# Fitting an antibody to a DUF2316 family protein

How does an antibody grip a surface where acidic, basic and oily side chains lie close together? Charges need partners to repay the cost of leaving water, while hydrophobic groups need a close fit. That is the problem at this largely helical site on a DUF2316 family protein from Aerococcus. All structures and binding outcomes here are computed, and none has been tested by experiment.

Target sequence: MSLTYSQQKATIREFQEAVMRSNLTIQEIAGDFKTSQKRIDAILNLQPLGIEEPWILKECLNEKITDQGNSPVKFTALRGDYHQYGFLNSSRIG

Starting antibody Fv: VH: EVKLEESGGGLVQPGGSMKLSCVASGFNSAFYNMNWVRQSPEKGLEWVAEITIALVNYGTHYAESVKGRFTISRDDSKSSVYLQMNNLRPEDTGIYYCTRVNGGRFDYWGQGTLVTVSA VL: DIVLTQSPASLAVSLGQRATISCRASESVSDNYGSYLNWFQQKPGQPPKLLIYSASNLASGVPARFSGSGSGTDFSLNIHPMEEDDIAMYFCQQMKSDPYTFGGGTKLEIK

Backbone model:
Amino acid sequence: MSLTYSQQKATIREFQEAVMRSNLTIQEIAGDFKTSQKRIDAILNLQPLGIEEPWILKECLNEKITDQGNSPVKFTALRGDYHQYGFLNSSRIG
Amino acid sequence: EVKLEESGGGLVQPGGSMKLSCVASGFNSAFYNMNWVRQSPEKGLEWVAEITIALVNYGTHYAESVKGRFTISRDDSKSSVYLQMNNLRPEDTGIYYCTRVNGGRFDYWGQGTLVTVSA
Amino acid sequence: DIVLTQSPASLAVSLGQRATISCRASESVSDNYGSYLNWFQQKPGQPPKLLIYSASNLASGVPARFSGSGSGTDFSLNIHPMEEDDIAMYFCQQMKSDPYTFGGGTKLEIK
């Protein structure tokens, strides 16, 4: 992760806000994507994950928030499409 | 508003092939697991297949009755989900619905497309 | 596979009265976080429509005369008061584990 310490702390707080606005529990989020709570928690806390995973989860949560008619969370460090940040270190996804 | 529109159904002989499409609008389908569920008078509602999102590497899951014959796929740039059905059998006859998973539930369904497998 | 058994298969209820539909699972569809049991209504020529999720939560736009209860293996859908608009098929469905499965359905009619 190429985020500064300050950016990391801000991003974790922004994820906490996004989970709250989604009106979903961590286990509901994990279930909706067919993955584990532990994996979702790890991404939310910027633990050793693939570079693209925080960007993807940000977009997923904001989509769910928008689907409910609510305002998405502005992520200050995770900007743009996850393809812009994840592809430097990996082959094309999908 | 959320919309799911299925297409591609019709009449096919046993052993034949058919590809169903589902086009989503009113939400960004790239971030939802998408499913096919079918319905027949004899067997009722029957889950067929699920495809996950990029976050979990587009994993696919199938009902045992269709495994090896059906392939679910998605093209997120076209907001579309597909079901390739090969080696069709009369018991595959039914209305095929596209639906999304949201909050642990199938909250929106398309109108369905009829598949009839008959000699 | 988790088998869902609905009863009765057919039910006729007078307008204004209570309709109760039962769903029994072959194994628990609940855990410490909740029950993964949903209810759907289906009218002729239409797709299923979500009524109740997580055993007891009303889906958006569903009238308060619908309610769900139960946990573990035993669940009920309750409609009170019964209205003419409620003539339909009703299905329970579990999303606890793969494969996702549905009950056989209950046809609800006016007596």
């Amino acid at each position: 992760m190429s985020l500064t310490y300050s950016q990391q702390k801000a991003t974790i707080r922004e994820f906490q806000e996004a989970v709250m606005r989604s009106n979903l529990t961590i286990q509901e989020i994990a279930g909706d994507f067919k993955t584990s709570q532990k994996r979702i928690d790890a991404i939310l806390n910027l633990q050793p994950l693939g570079i693209e995973e925080p960007w993807i989860l940000k977009e997923c949560l904001n989509e769910k928030i928008t689907d409910q008619g609510n305002s998405p969370v502005k992520f200050t460090a995770l900007r743009g499409d996850y393809h812009q940040y994840g592809f430097l270190n990996s082959s094309r996804i999908g | 508003e959320v919309k799911l529109e299925e297409s591609g159904g019709g009449l096919v002989q046993p052993g034949g092939s058919m590809k169903l499409s589902c086009v989503a609008s009113g939400f960004n389908s790239a971030f939802y697991n998408m499913n096919w569920v079918r319905q027949s008078p004899e067997k009722g509602l029957e889950w067929v297949a699920e495809i996950t999102i990029a976050l979990v590497n587009y994993g696919t899951h199938y009902a045992e009755s269709v495994k090896g014959r059906f392939t679910i796929s998605r093209d997120d740039s076209k907001s579309s989900v597909y079901l390739q059905m090969n080696n069709l059998r009369p018991e595959d006859t039914g209305i095929y619905y596209c639906t999304r998973v949201n909050g642990g539930r199938f909250d929106y369904w398309g109108q369905g497309t009829l598949v009839t497998v008959s000699a | 596979d988790i088998v869902l058994t609905q009863s009765p298969a057919s039910l006729a209820v007078s307008l204004g009265q209570r309709a109760t539909i039962s769903c029994r699972a072959s194994e628990s569809v609940s855990d410490n976080y909740g029950s993964y049991l949903n209810w759907f209504q289906q009218k002729p020529g239409q797709p299923p429509k979500l009524l109740i999720y997580s055993a007891s939560n009303l889906a958006s736009g569903v009238p308060a005369r619908f309610s769900g209860s139960g946990s573990g293996t035993d669940f009920s859908l309750n409609i009170h008061p019964m209205e003419e608009d409620d003539i339909a098929m009703y299905f329970c469905q579990q999303m606890k584990s793969d494969p996702y499965t549905f009950g056989g359905g209950t046809k609800l009619e006016i007596k």

Residues are numbered sequentially along each chain, not by an antibody numbering scheme. Each trial mutates the running best and is compared with it.

## 1. Heavy-chain Glu50 to Asp

What happens when this CDR-H2 acid is shortened? The modelled interface improves, and Asp50 joins the running best.

Either acid packs against target Lys34 and forms a salt bridge with it, while heavy-chain Thr52 loses its contact with that lysine. The shorter side chain may hold the charge with less flexibility, but the contacts alone do not explain the gain.

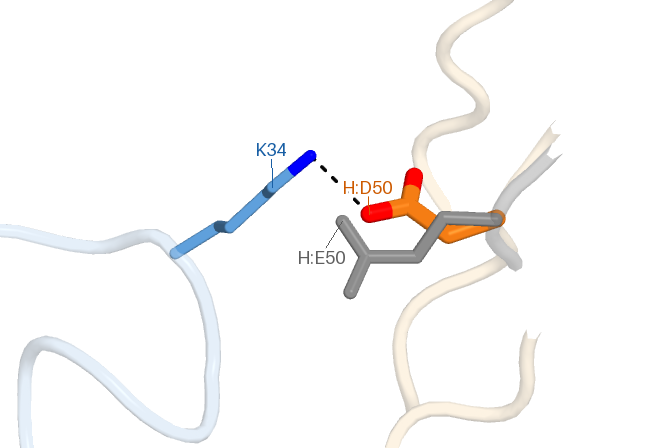
Heavy-chain Glu50 to Asp beside target Lys34, with the old side chain gray, the new one orange and the target blue. These views use one predicted model apiece and draw its polar contacts as dashes; some don't hold up in repeat predictions, and the text doesn't count them.

## 2. Heavy-chain Ala54 to Glu

Can CDR-H2 take an added charge here? Predicted binding is much weaker, so Ala54 stays.

The alanine only grazes target Ile56, and the glutamate variant cannot be reliably placed on the target. A larger, charged group beside a hydrophobic residue is a plausible cause, though there are no dependable new contacts to inspect.

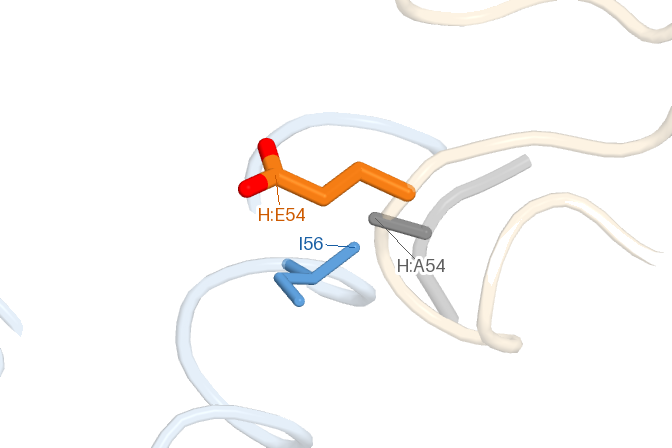
Heavy-chain Ala54 to Glu near target Ile56, with the variant laid onto the earlier design's pose.

## 3. Heavy-chain Tyr32 to Phe

How much does a hydroxyl in CDR-H1 matter? Without it the modelled interface deteriorates, and the tyrosine is kept.

Tyr32 both packs against target Glu63 and hydrogen-bonds to it. Phenylalanine lies against target Glu63 and Lys64 but cannot make that bond, and heavy-chain Leu55 also slips off target Phe33. The extra packing apparently does not make up for these losses.

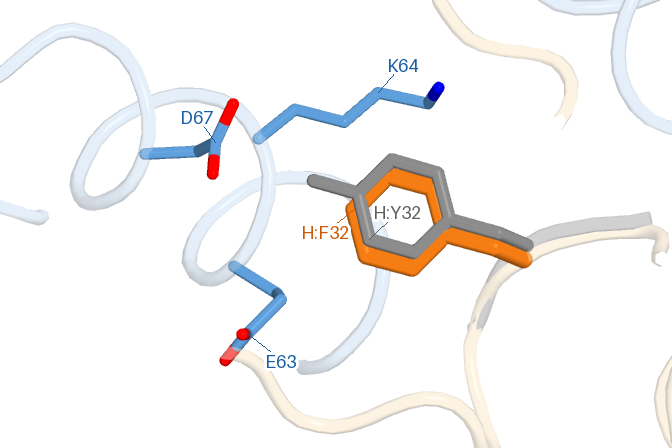
Heavy-chain Tyr32 to Phe with target Glu63, Lys64 and Asp67.

## 4. Heavy-chain Tyr32 to His and Arg100 to Lys

What if a different polar ring in CDR-H1 comes with a different base in CDR-H3? Predicted affinity is far lower, and neither mutation is retained.

His32 preserves the packing and hydrogen bond with target Glu63. Lys100, however, finds no stable partner, whereas arginine formed a salt bridge with target Asp67. Heavy-chain Asn28 and Val101 also lose their contacts with target Glu63 and Asp32, respectively. The missing salt bridge is a natural suspect, but the paired mutations cannot be judged separately.

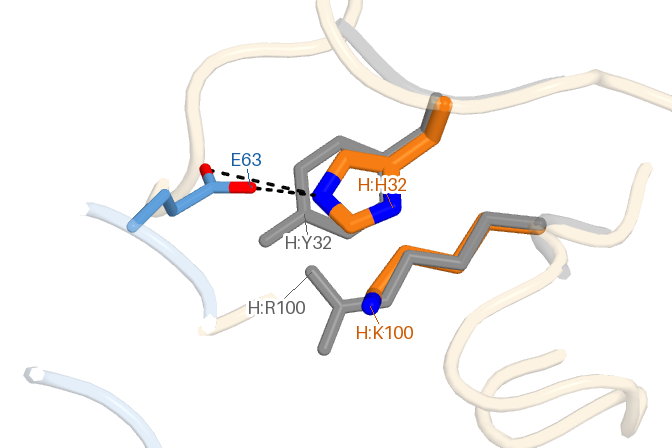
Heavy-chain Tyr32 to His and Arg100 to Lys with target Glu63, the old binder laid onto the new pose.

## 5. Heavy-chain Asn33 to Met

What comes of trading a CDR-H1 amide for a flexible, nonpolar chain? The modelled interface is essentially unchanged, and the running best keeps Asn33.

Asparagine hydrogen-bonds to the backbone of target Asp32 and Phe33 and packs on the latter. Methionine instead rests against target Asp32 and Lys34, while heavy-chain Tyr32 reaches target Lys64 and heavy-chain Val56 reaches target Phe33. New packing seems to offset the lost hydrogen bonding.

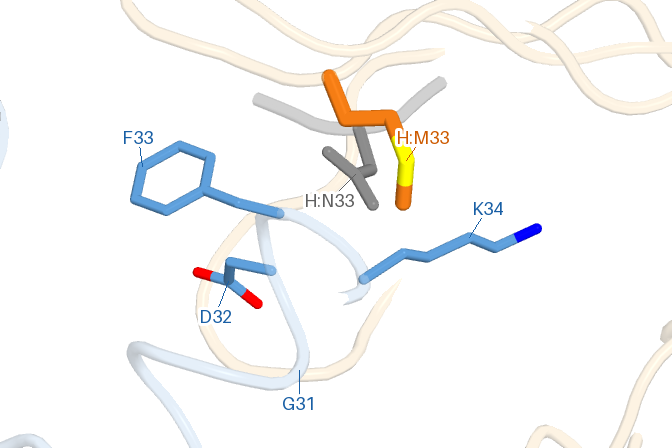
Heavy-chain Asn33 to Met with target Gly31, Asp32, Phe33 and Lys34.

## 6. Heavy-chain Phe31 to Ile

Is one hydrophobic side chain as good as another in CDR-H1? Here the modelled interface deteriorates sharply, and Phe31 remains.

Its ring lies across target Glu59, Cys60 and Glu63. With isoleucine, no trustworthy binding pose emerges. A shorter, branched side chain probably cannot cover this stretch of helix as the flat ring does.

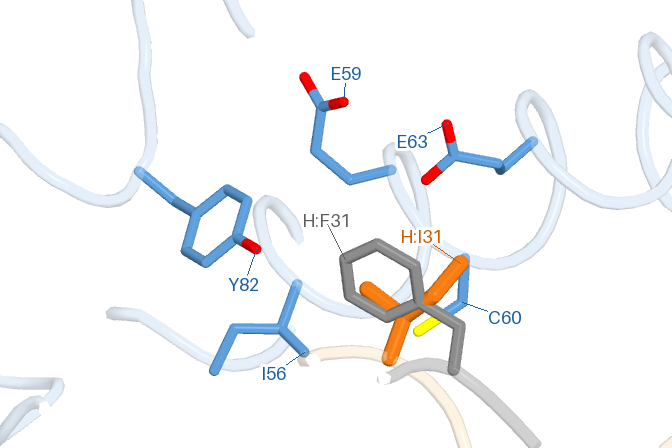
Heavy-chain Phe31 to Ile with target Ile56, Glu59, Cys60, Glu63 and Tyr82.

## 7. Light-chain Tyr100 to Ile

How does an aromatic-to-aliphatic swap fare in CDR-L3? Predicted binding is weaker, so the mutation is dropped.

In the running best, the tyrosine packs against target Lys34, while isoleucine makes no lasting contact. Aromatic rings suit a lysine's long hydrocarbon stem and positive tip, and isoleucine likely lacks the reach.

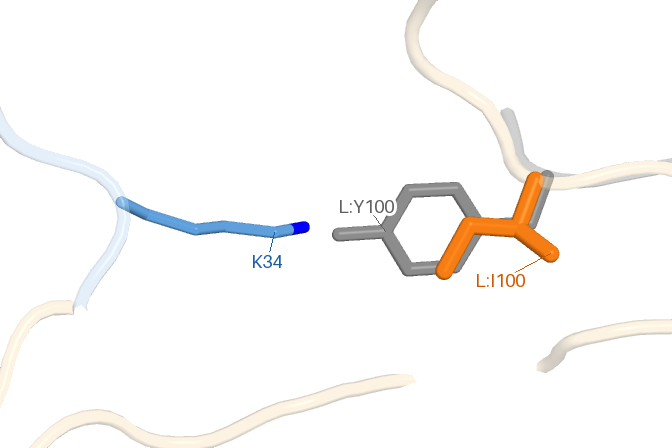
Light-chain Tyr100 to Ile beside target Lys34.

## 8. Heavy-chain Asn102 to Arg

What does a long, positive side chain do in CDR-H3? Predicted affinity is higher, and Arg102 is carried forward.

Asparagine offered a hydrogen bond to target Lys64. Arginine hydrogen-bonds to the backbone of target Ser22 and Lys64, packs against target Gln68 and forms a salt bridge with target Asp67. Its length and multiple hydrogen-bond donors appear well matched to these scattered acceptors. Its charge may also ease the repulsion between target Asp67 and nearby heavy-chain Asp107.

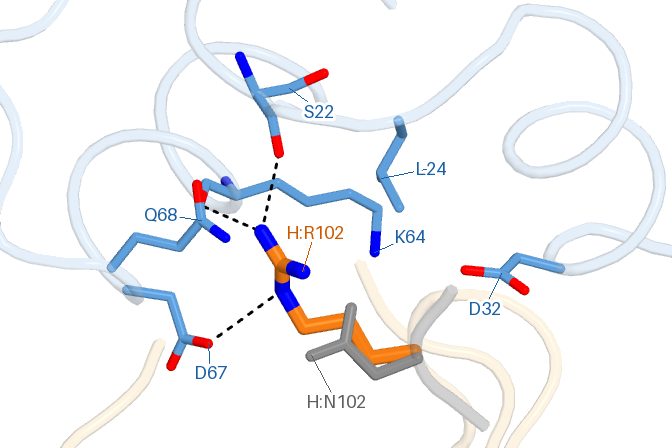
Heavy-chain Asn102 to Arg with target Ser22, Leu24, Asp32, Lys64, Asp67 and Gln68.

## 9. Heavy-chain Asn33 to Thr and Gly104 to Ser

What about small hydroxyl side chains in CDR-H1 and CDR-H3 together? The modelled interface improves, and both enter the running best.

Thr33 keeps the hydrogen bond to the backbone of target Asp32 but gives up packing on target Phe33. Ser104 bonds to target Asp32 through its own backbone, just as glycine did. The new contacts arise nearby: heavy-chain Thr52 and Val56 settle against target Phe33, and heavy-chain Tyr32 against target Lys64. The loops may seat more snugly, though neither mutation can be credited alone.

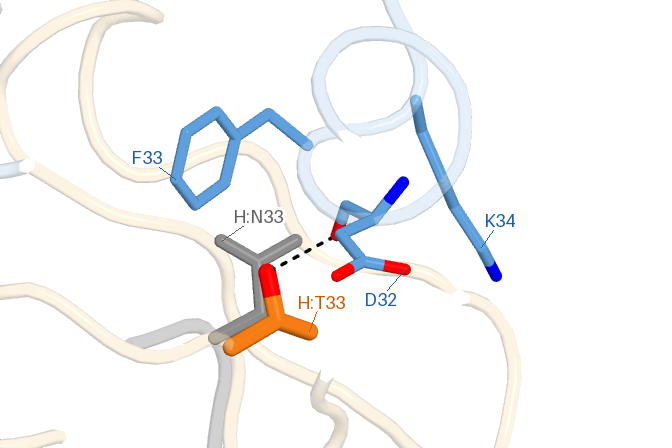
Heavy-chain Asn33 to Thr with target Asp32, Phe33 and Lys34.

## 10. Light-chain Asp98 to Arg

What follows a charge reversal in CDR-L3? Predicted affinity is lower, and Asp98 is retained.

The aspartate forms a salt bridge with target Lys34. Arginine packs against that lysine but brings positive charge next to positive charge. Heavy-chain Asp50 loses its own salt bridge to the lysine too, suggesting that the reversal unsettles a network shared by both chains.

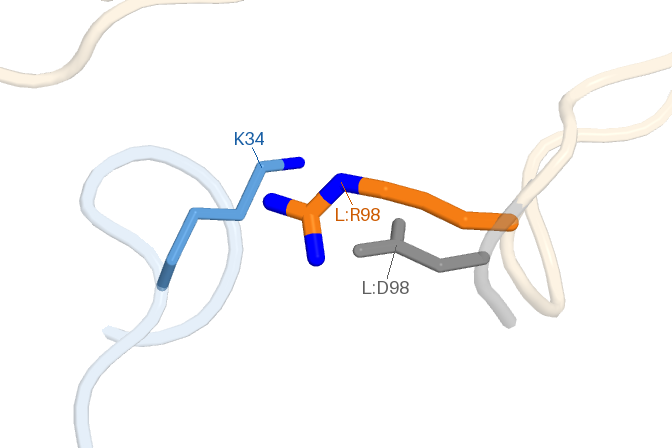
Light-chain Asp98 to Arg beside target Lys34.

## 11. Heavy-chain Leu55 to Tyr

Would a polar aromatic ring suit this CDR-H2 position? Predicted binding is far weaker, leaving leucine in place.

Leu55 nestles among target Phe33, Ile43, Glu53 and Ile56, and its backbone hydrogen-bonds to target Arg39. Tyrosine adds a hydrogen bond to Glu53 but loses Ile43 and the bond to Arg39. Heavy-chain Thr52 and Val56 also come away from target Phe33 and Thr35, respectively. The ring seems to shift the loop, at a cost that new bonds between heavy-chain Ser104 and target Glu28 do not repay.

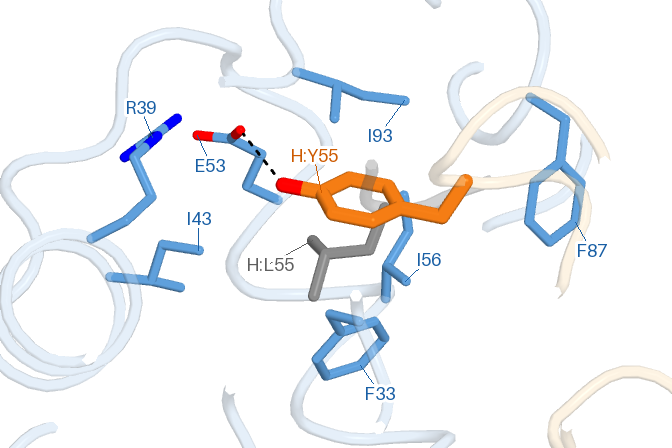
Heavy-chain Leu55 to Tyr with target Phe33, Arg39, Ile43, Glu53, Ile56, Phe87 and Ile93.

## 12. Heavy-chain Leu55 to Trp

And a larger ring at the same position? The modelled interface deteriorates, though less severely, and Leu55 again stays.

Tryptophan packs against target Phe33, Arg39, Ile40, Ile43 and Ile56 and hydrogen-bonds to target Glu53. Yet, as with tyrosine, the backbone bond to Arg39 disappears, and heavy-chain Thr52 and Val56 lose their hold on target Phe33 and Thr35. Size alone cannot explain these results, since the larger ring does less harm. Both probably disturb the loop's seating, with tryptophan recovering more through hydrophobic packing.

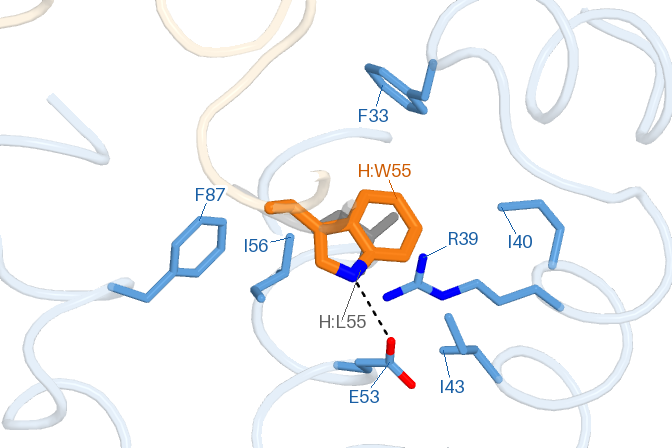
Heavy-chain Leu55 to Trp with target Phe33, Arg39, Ile40, Ile43, Glu53, Ile56 and Phe87.

## 13. Heavy-chain Gly103 to Ala

Does an added methyl group matter in CDR-H3? Predicted affinity stays about level, and the glycine is kept.

The backbone hydrogen bond to target Asp32 survives. Alanine gains packing against target Glu28, while heavy-chain Arg105 loses its salt bridge to that same residue. These changes may roughly cancel.

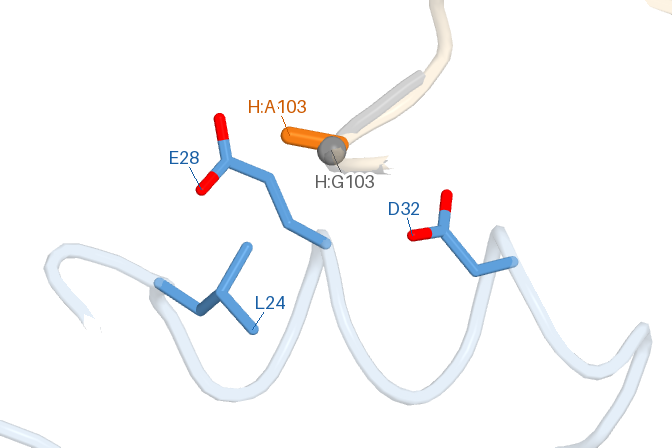
Heavy-chain Gly103 to Ala with target Leu24, Glu28 and Asp32.

## 14. Heavy-chain Ile53 to Phe

How does a broader hydrophobic group fare at this point in CDR-H2? Predicted binding is weaker, so Ile53 remains.

Phenylalanine keeps isoleucine's contact with target Phe33 and extends to target Cys60. However, heavy-chain Thr52 moves from target Phe33 to Lys34, and light-chain Tyr100 loses its packing on that lysine. The ring's added reach seems to come at its neighbors' expense.

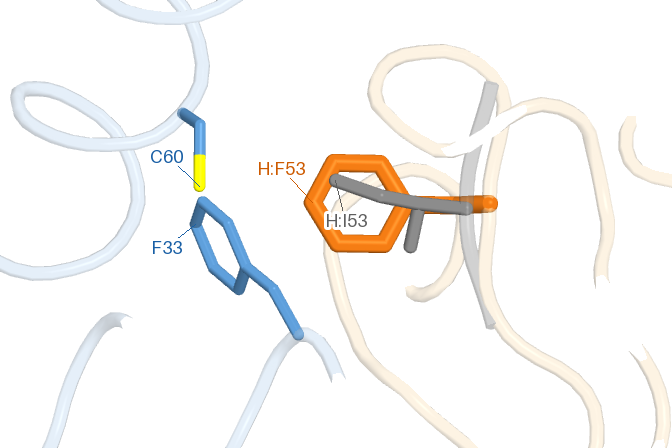
Heavy-chain Ile53 to Phe with target Phe33 and Cys60.

## 15. Heavy-chain Asp50 to Asn and Thr52 to Ile

What if CDR-H2 gives up a charge and a hydroxyl together? The modelled interface deteriorates greatly, and both mutations are discarded.

Asn50 only brushes target Lys34, with no salt bridge, and Ile52 packs on that lysine where threonine met target Phe33. Heavy-chain Leu55 loses its backbone bond to target Arg39, and heavy-chain Val56 leaves target Phe33 and Thr35. Removing the charge plausibly contributes, but its effect cannot be separated from that of the bulkier isoleucine.

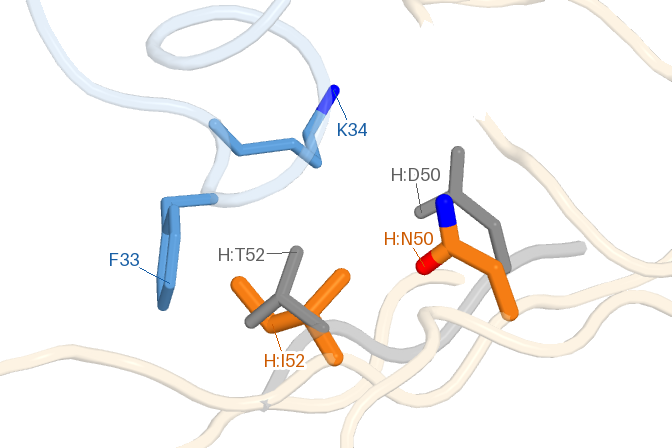
Heavy-chain Asp50 to Asn and Thr52 to Ile with target Phe33 and Lys34.

## What this target wants from a binder

The best design overall comes from trial 9 and carries heavy-chain Glu50 to Asp, Asn102 to Arg, Asn33 to Thr and Gly104 to Ser. Its interface is confidently modelled, and its predicted binding is far stronger than the starting antibody's.

Final antibody Fv: VH: EVKLEESGGGLVQPGGSMKLSCVASGFNSAFYTMNWVRQSPEKGLEWVADITIALVNYGTHYAESVKGRFTISRDDSKSSVYLQMNNLRPEDTGIYYCTRVRGSRFDYWGQGTLVTVSA VL: DIVLTQSPASLAVSLGQRATISCRASESVSDNYGSYLNWFQQKPGQPPKLLIYSASNLASGVPARFSGSGSGTDFSLNIHPMEEDDIAMYFCQQMKSDPYTFGGGTKLEIK

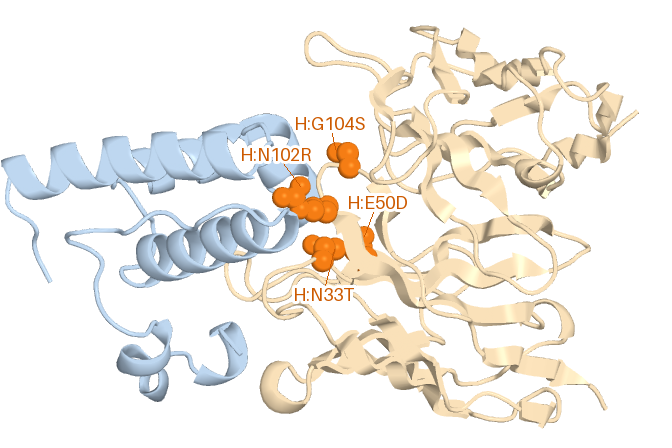
The final complex, with the target pale blue, the binder pale orange and side chains that differ from the start as orange spheres.

Around target Lys34, the predictions favor short acids at heavy-chain 50 and light-chain 98, with an aromatic ring at light-chain 100. Opposite target Asp67, they favor arginine at heavy-chain 102 and probably at 100. Along the helix bearing target Glu63, they favor phenylalanine at heavy-chain 31 and a hydrogen-bonding tyrosine at 32.

Near target Phe33 and Ile56, the preference is for aliphatic side chains: isoleucine, alanine and leucine at heavy-chain 53, 54 and 55. Target Asp32 is held by hydrogen bonds from small residues at heavy-chain 33, 103 and 104, with threonine at 33 and serine at 104 favored as a pair.

The predictions argue against positive charge beside target Lys34, glutamate at heavy-chain 54, and isoleucine in place of the rings at heavy-chain 31 or light-chain 100. They also disfavor aromatic rings at heavy-chain 53 or 55, where new contacts come with the loss of neighboring ones.